# Side-chain changes in a nanobody against a FeoA family protein

The target is a FeoA family protein from Nostocales, or possibly one domain of it: MFTPFSFTGCSLELLKPGEKGIIISCKTQDESIRKKLISMGITTGNSIILEQQFPSLIVKFNNISMTIDRQTARAIYVRVVDG

The starting nanobody, numbered sequentially along its chain: QVQLQESGGGLVQAGGSLTLSCAVSGLTSSIKKIGWFRQAPGKEREFVAAINLSLGILYYTDSVKGRFTISRDNAKNTVFLQMNSLKPEDTAVYYCAAGERIHVRELSRPESWKYWGQGTQVTVSS

Here is the predicted structure of the unmutated complex.
Amino acid sequence: MFTPFSFTGCSLELLKPGEKGIIISCKTQDESIRKKLISMGITTGNSIILEQQFPSLIVKFNNISMTIDRQTARAIYVRVVDG
Amino acid sequence: QVQLQESGGGLVQAGGSLTLSCAVSGLTSSIKKIGWFRQAPGKEREFVAAINLSLGILYYTDSVKGRFTISRDNAKNTVFLQMNSLKPEDTAVYYCAAGERIHVRELSRPESWKYWGQGTQVTVSS
């Protein structure tokens, strides 16, 4: 599985547990997902860590761990940062 | 108007479990979050966990992640904090709080929370 070369990053959903990324874009046509992104404070330029893939996605953002559904995570694109 | 009343505190041995309840009355549509803070003697009030009332997103501080679970009953009158694997460091007065705005960067700031309960003591013995 790979991120297309034309993109500078990958979907947050595809990170491995413990990986950190810098948010480069959020892409969605779904208003409910847009509201979740706003409520979570997800903005470009900030870092985010994927903490758990299963049974559900958990991310760490601004030193707060939060639950995130897979549809919302797919909308977030990150550049993975080397640990 | 909005009133919060904690219960379920007590004395428990390290490694034990306890469930706190927050009875909520007078909720208005302006309330966006309900959560828990704690304050140990000589320390500042510390964010523990919160729930986004409209979207159901759950938030946790690092020190309780994996051990504590925040939840809400189907009637939406009670918010719970399930505390497992308790440590002496969890000893504190636990406060239920409610706020009108939800911004992740401000969750840990007590001043972003408008309504507070009176607190319930949790003591974890070694």

Every structure and every effect on binding described here comes from a model, with nothing measured in the laboratory.

1. The first variant is I102→L + R105→N, both in the binder's CDR3. The starting design cannot be placed reliably on the target, so neither old residue has known contacts. The variant comes out about level in the prediction. Its placement is just as uncertain, and the starting design remains the current lead.

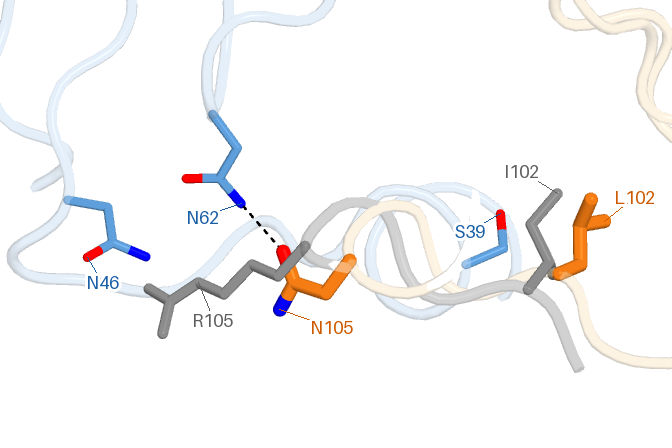
Binder changes I102→L and R105→N near target S39, N46 and N62, with old side chains gray, new ones orange and target residues blue. The close-ups each come from a single predicted structure, whose polar contacts are dashed; the text goes by what most predictions agree on, which may be fewer bonds.

2. L58→M exchanges a CDR2 leucine, whose contacts are also unknown, for a more flexible hydrophobic residue. Predicted binding is essentially unchanged. The complex stays ill defined, and the change is dropped.

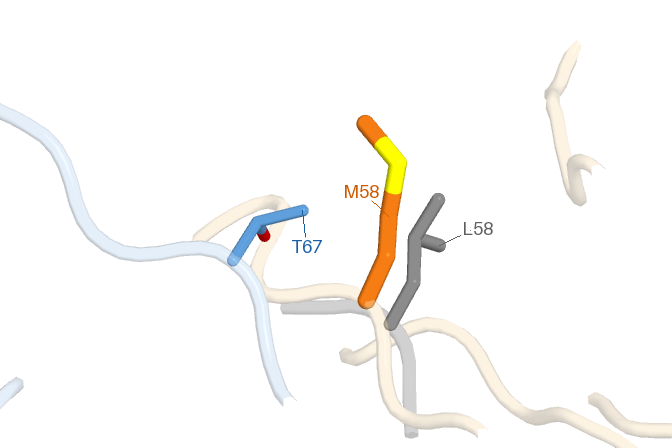
L58→M with target T67.

3. I102→T replaces the CDR3 isoleucine, still without an assignable partner, with a branched residue bearing a hydroxyl. This variant is predicted to bind far more tightly and becomes the current lead. A defined complex appears, with T102 hydrogen-bonding to the target's helical S39, including through a backbone group. The hydroxyl probably helps anchor the loop in a way that neither isoleucine nor leucine can.

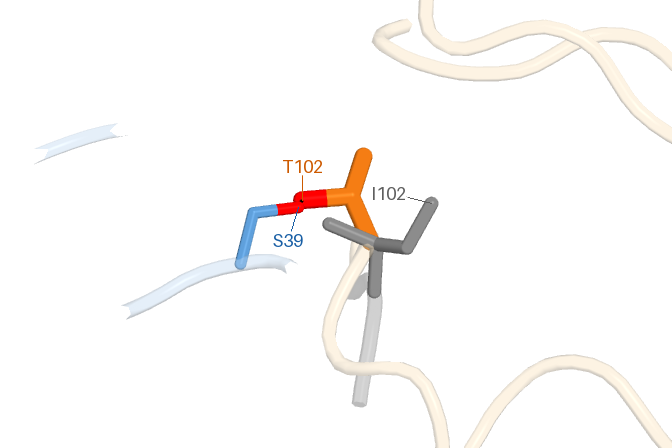
I102→T with target S39.

4. L58→R + Y59→R + L107→R introduces three arginines. Binder L58 lies against target T67 and pairs with its backbone, Y59 hydrogen-bonds to target S39 and covers I64 and M66, and L107 grazes I64. The variant falls far behind in the prediction, with no dependable docking position. Charges may be ill suited to this largely nonpolar patch, though no single change can be blamed.

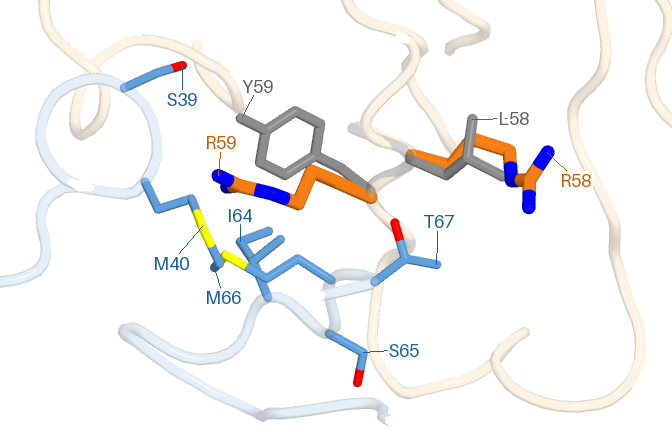
L58→R and Y59→R, laid onto the earlier design's pose, with target S39, M40 and I64 to T67.

5. L58→F + T102→I enlarges the residue beside target T67 and removes the hydroxyl-bearing partner of target S39. Much weaker binding is predicted, and the complex is again undefined. Restoring the starting isoleucine could explain this alone, so little is learned about phenylalanine at 58.

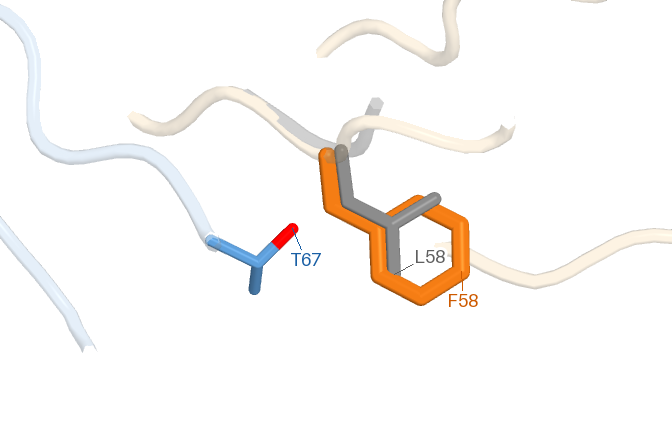
L58→F with target T67.

6. L55→N + L58→I alters two CDR2 leucines, the first resting on target K35 and K36, the second paired with T67. In the prediction the variant comes out far behind. The model can no longer place it, leaving no new contacts to show which change matters.

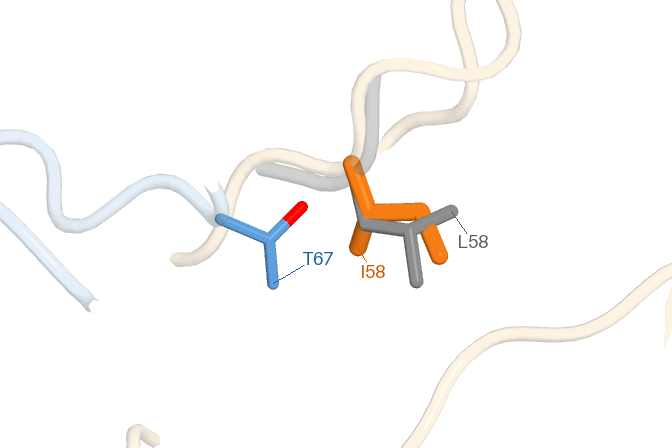
L58→I with target T67.

7. L55→Y + L58→T + Y59→I changes the same leucines, along with the tyrosine spanning target S39, I64 and M66. The variant is predicted to bind much more weakly, and its orientation is uncertain. Losing the ring at 59 is a plausible cause, but its effect cannot be separated from the others.

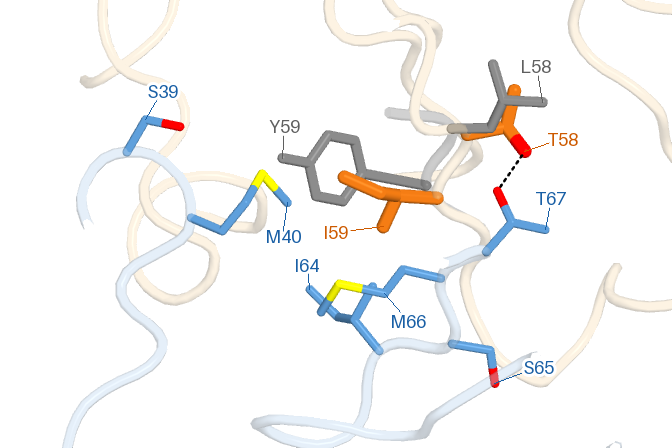
L58→T and Y59→I with target S39, M40 and I64 to T67.

8. G56→R + I57→F enlarges two CDR2 neighbors. The glycine only brushes target T67, while the isoleucine sits against target K36 and M40. The prediction puts this variant far behind, without a settled binding mode. The loop may need glycine's small size or backbone freedom, although either change could be responsible.

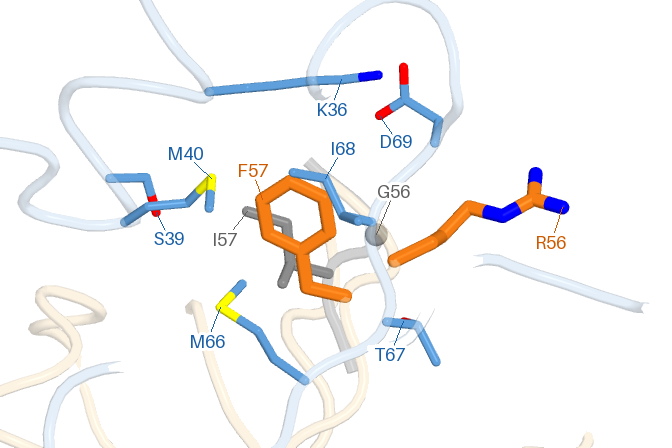
G56→R and I57→F with target K36, S39, M40 and M66 to D69.

9. Y59→E replaces the tyrosine that bonds to target S39 and covers I64 and M66. Predicted binding becomes far weaker, and no reliable complex remains. This lone change shows that position 59 matters. Glutamate probably fails to replace the ring's broad contact and brings a charge that is costly to bury.

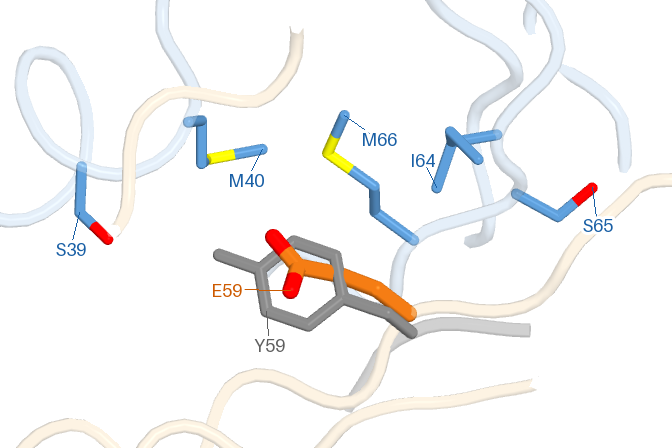
Y59→E with target S39, M40, I64, S65 and M66.

10. G56→T + L58→S + V104→Y alters both CDR2 residues beside target T67, plus a CDR3 valine that pairs with the backbone of target S39 and nestles against M40, F61 and I64. The variant trails by a wide margin in the prediction and cannot be positioned with confidence. Tyrosine may be too large for the valine's niche, but the CDR2 changes could also be the cause.

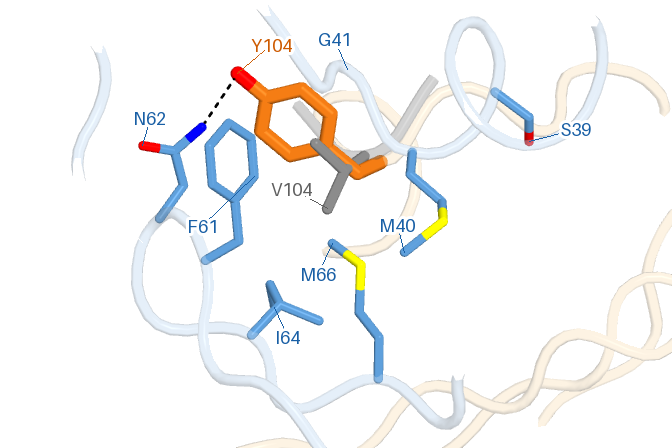
V104→Y with target S39 to G41, F61, N62, I64 and M66.

11. N52→Q + G56→H + Y59→N changes both CDR2 residues that hydrogen-bond to target S39, and the glycine near T67. The model predicts much weaker binding and finds no firm placement. This fits a need for a ring at 59 or glycine at 56, without establishing either.

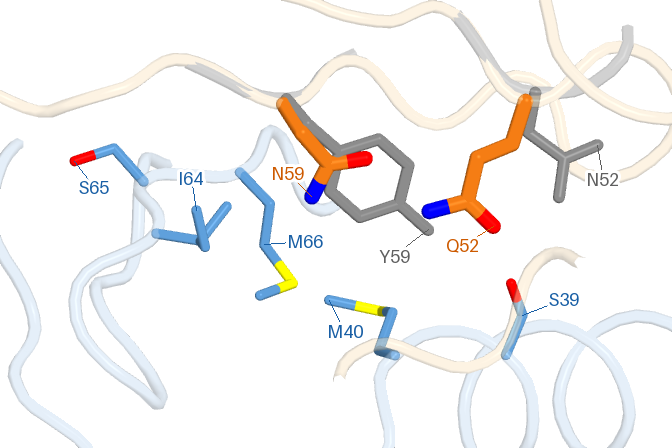
N52→Q and Y59→N, laid onto the earlier design's pose, with target S39, M40, I64, S65 and M66.

12. L55→S + T102→I + H103→T affects the binder's contacts with target K35 and K36, S39, and G41, respectively. The variant comes out far behind in the prediction, its position unresolved. As in variant 5, losing T102 may be explanation enough.

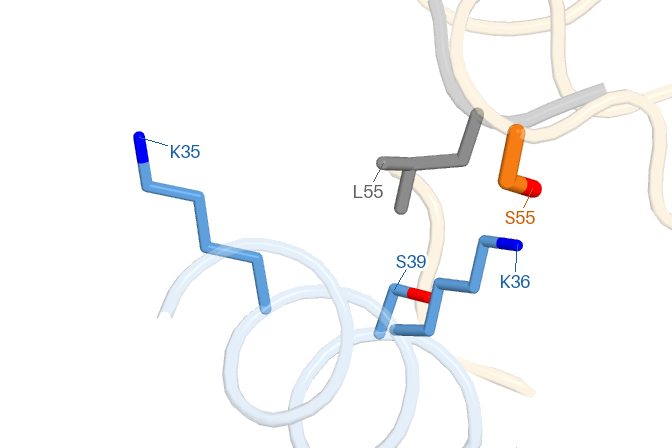
L55→S with target K35, K36 and S39.

13. I57→F + L58→H + Y59→F rewrites the CDR2 stretch that touches target K36 and M40 through 57, T67 through 58, and S39, I64 and M66 through 59. The variant is predicted to bind more tightly and becomes the current lead. F57 reaches target L37, M40, M66, I68 and T72, H58 keeps the backbone pairing with T67, and F59 covers M40, I64 and M66. Target S39 loses its bonds to binder residues 52 and 59, but its backbone gains bonds to T102 and H103. Fuller coverage of the hydrophobic surface probably drives the gain, though credit belongs to the set. Since F57 is tolerated here, G56→R becomes the likelier culprit in variant 8.

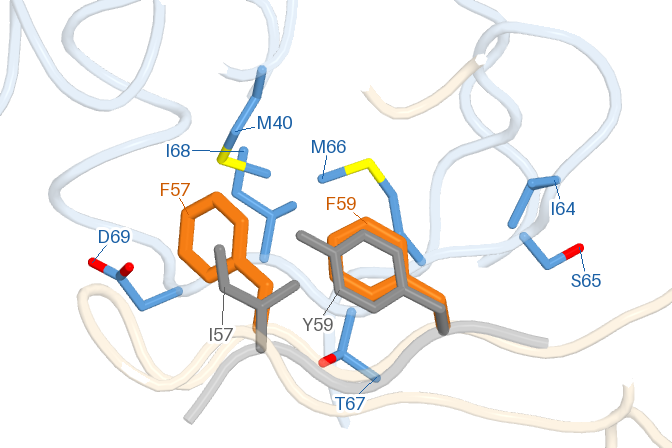
I57→F and Y59→F with target M40 and I64 to D69.

14. F57→I + F59→S + L107→S removes both rings from the patch around target M40 and M66 and shortens the leucine touching I64. Binding is predicted to weaken greatly, with no trustworthy arrangement of the two proteins. The combined loss of nonpolar surface is the likely reason.

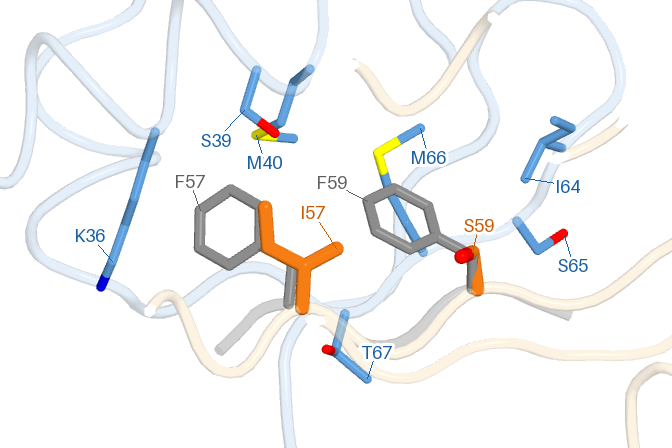
F57→I and F59→S with target K36, S39, M40 and I64 to T67.

15. F57→I + F59→Y returns those two positions on the hydrophobic patch to their starting residues while keeping H58. This variant lands far behind in the prediction. It still docks, but I57 reaches only target M40, and Y59 only I64 and M66. The bonds from T102 and H103 to the backbone of target S39 disappear, while binder N52 and V104 bond to S39 instead. The phenylalanines thus appear important as a pair, although their individual shares are unknown.

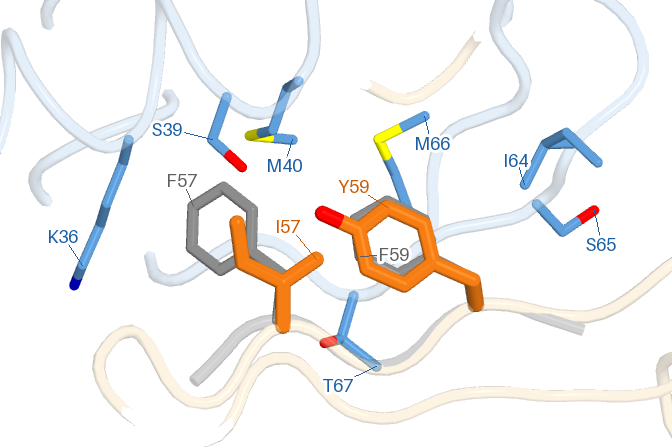
F57→I and F59→Y with target K36, S39, M40 and I64 to T67.

16. R105→N shortens a CDR3 arginine that makes only slight contact with target N62. The variant is predicted to bind far more weakly. N105 gains a hydrogen bond to N62, while binder L107 loses contact with target I64. These small shifts do not readily explain so large a drop. Variant 1 included this change without a penalty, perhaps because it had no defined interface to lose.

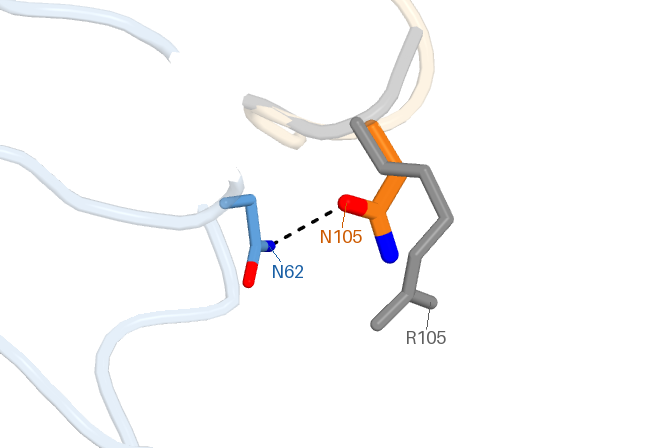
R105→N with target N62.

17. L55→S + H103→R changes the leucine against target K36 and the histidine that pairs with the backbone of target S39 and touches M40 and G41. The variant comes out ahead in the prediction and becomes the current lead. S55 still meets K36, and R103 keeps the backbone bond and the M40 contact. Binder F57 gains contact with K36, while S54 loses it and F59 leaves M40. The contacts offer no clear reason for the gain, and neither change is tested alone.

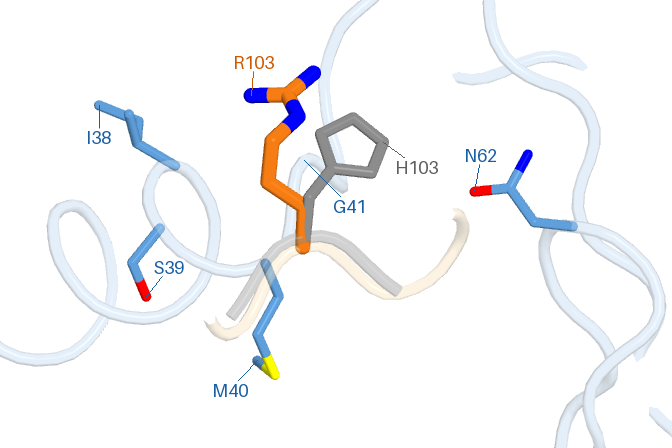
H103→R with target I38 to G41 and N62.

Variant 17 is the best design overall, with a confidently modelled interface and far tighter predicted binding than the start. It carries L55→S + I57→F + L58→H + Y59→F + I102→T + H103→R.

Its sequence is: QVQLQESGGGLVQAGGSLTLSCAVSGLTSSIKKIGWFRQAPGKEREFVAAINLSSGFHFYTDSVKGRFTISRDNAKNTVFLQMNSLKPEDTAVYYCAAGERTRVRELSRPESWKYWGQGTQVTVSS

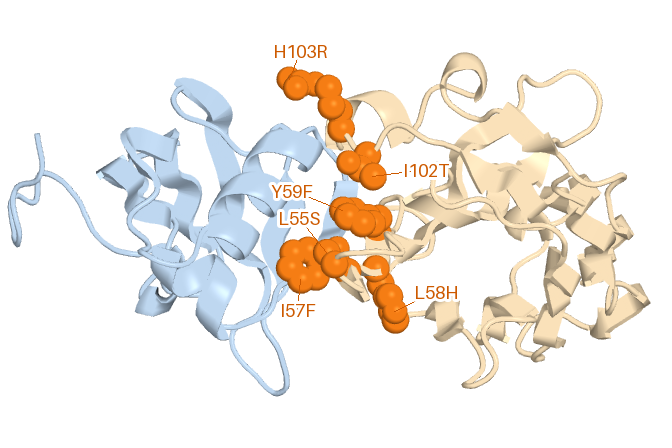
The whole final complex, with the target pale blue, the binder pale orange and side chains that differ from the start as orange spheres.

The predictions favor a binder that grips the target's helix at S39 and M40, pairs with its strand at S65 and T67, and covers the hydrophobic surface between them. At binder position 102 they favor threonine, a small hydrogen-bonding partner for target S39, with the backbones of 103 and 104 bonding to S39 and M40. Binder positions 58 and 60 supply the strand pairing, where leucine and histidine both serve at 58.

For the hydrophobic surface, the predictions favor phenylalanine at binder 57, over target M40, M66 and I68, together with phenylalanine at 59, over I64 and M66. Binder V104 meets target M40, F61 and I64, while F47 and L107 also touch I64. At the edges, binder R105 bonds to target N46, and the framework's D62 and K65 form salt bridges with target K60 and E51, respectively. Serine at 55 and arginine at 103 are favored as a pair.

The predictions argue against isoleucine at binder 102, glutamate at 59, asparagine at 105 and giving up the two phenylalanines. Other nonaromatic residues at 59, replacements for G56 or L107, and tyrosine at 104 also fare poorly, but only alongside other changes, so those warnings are less certain.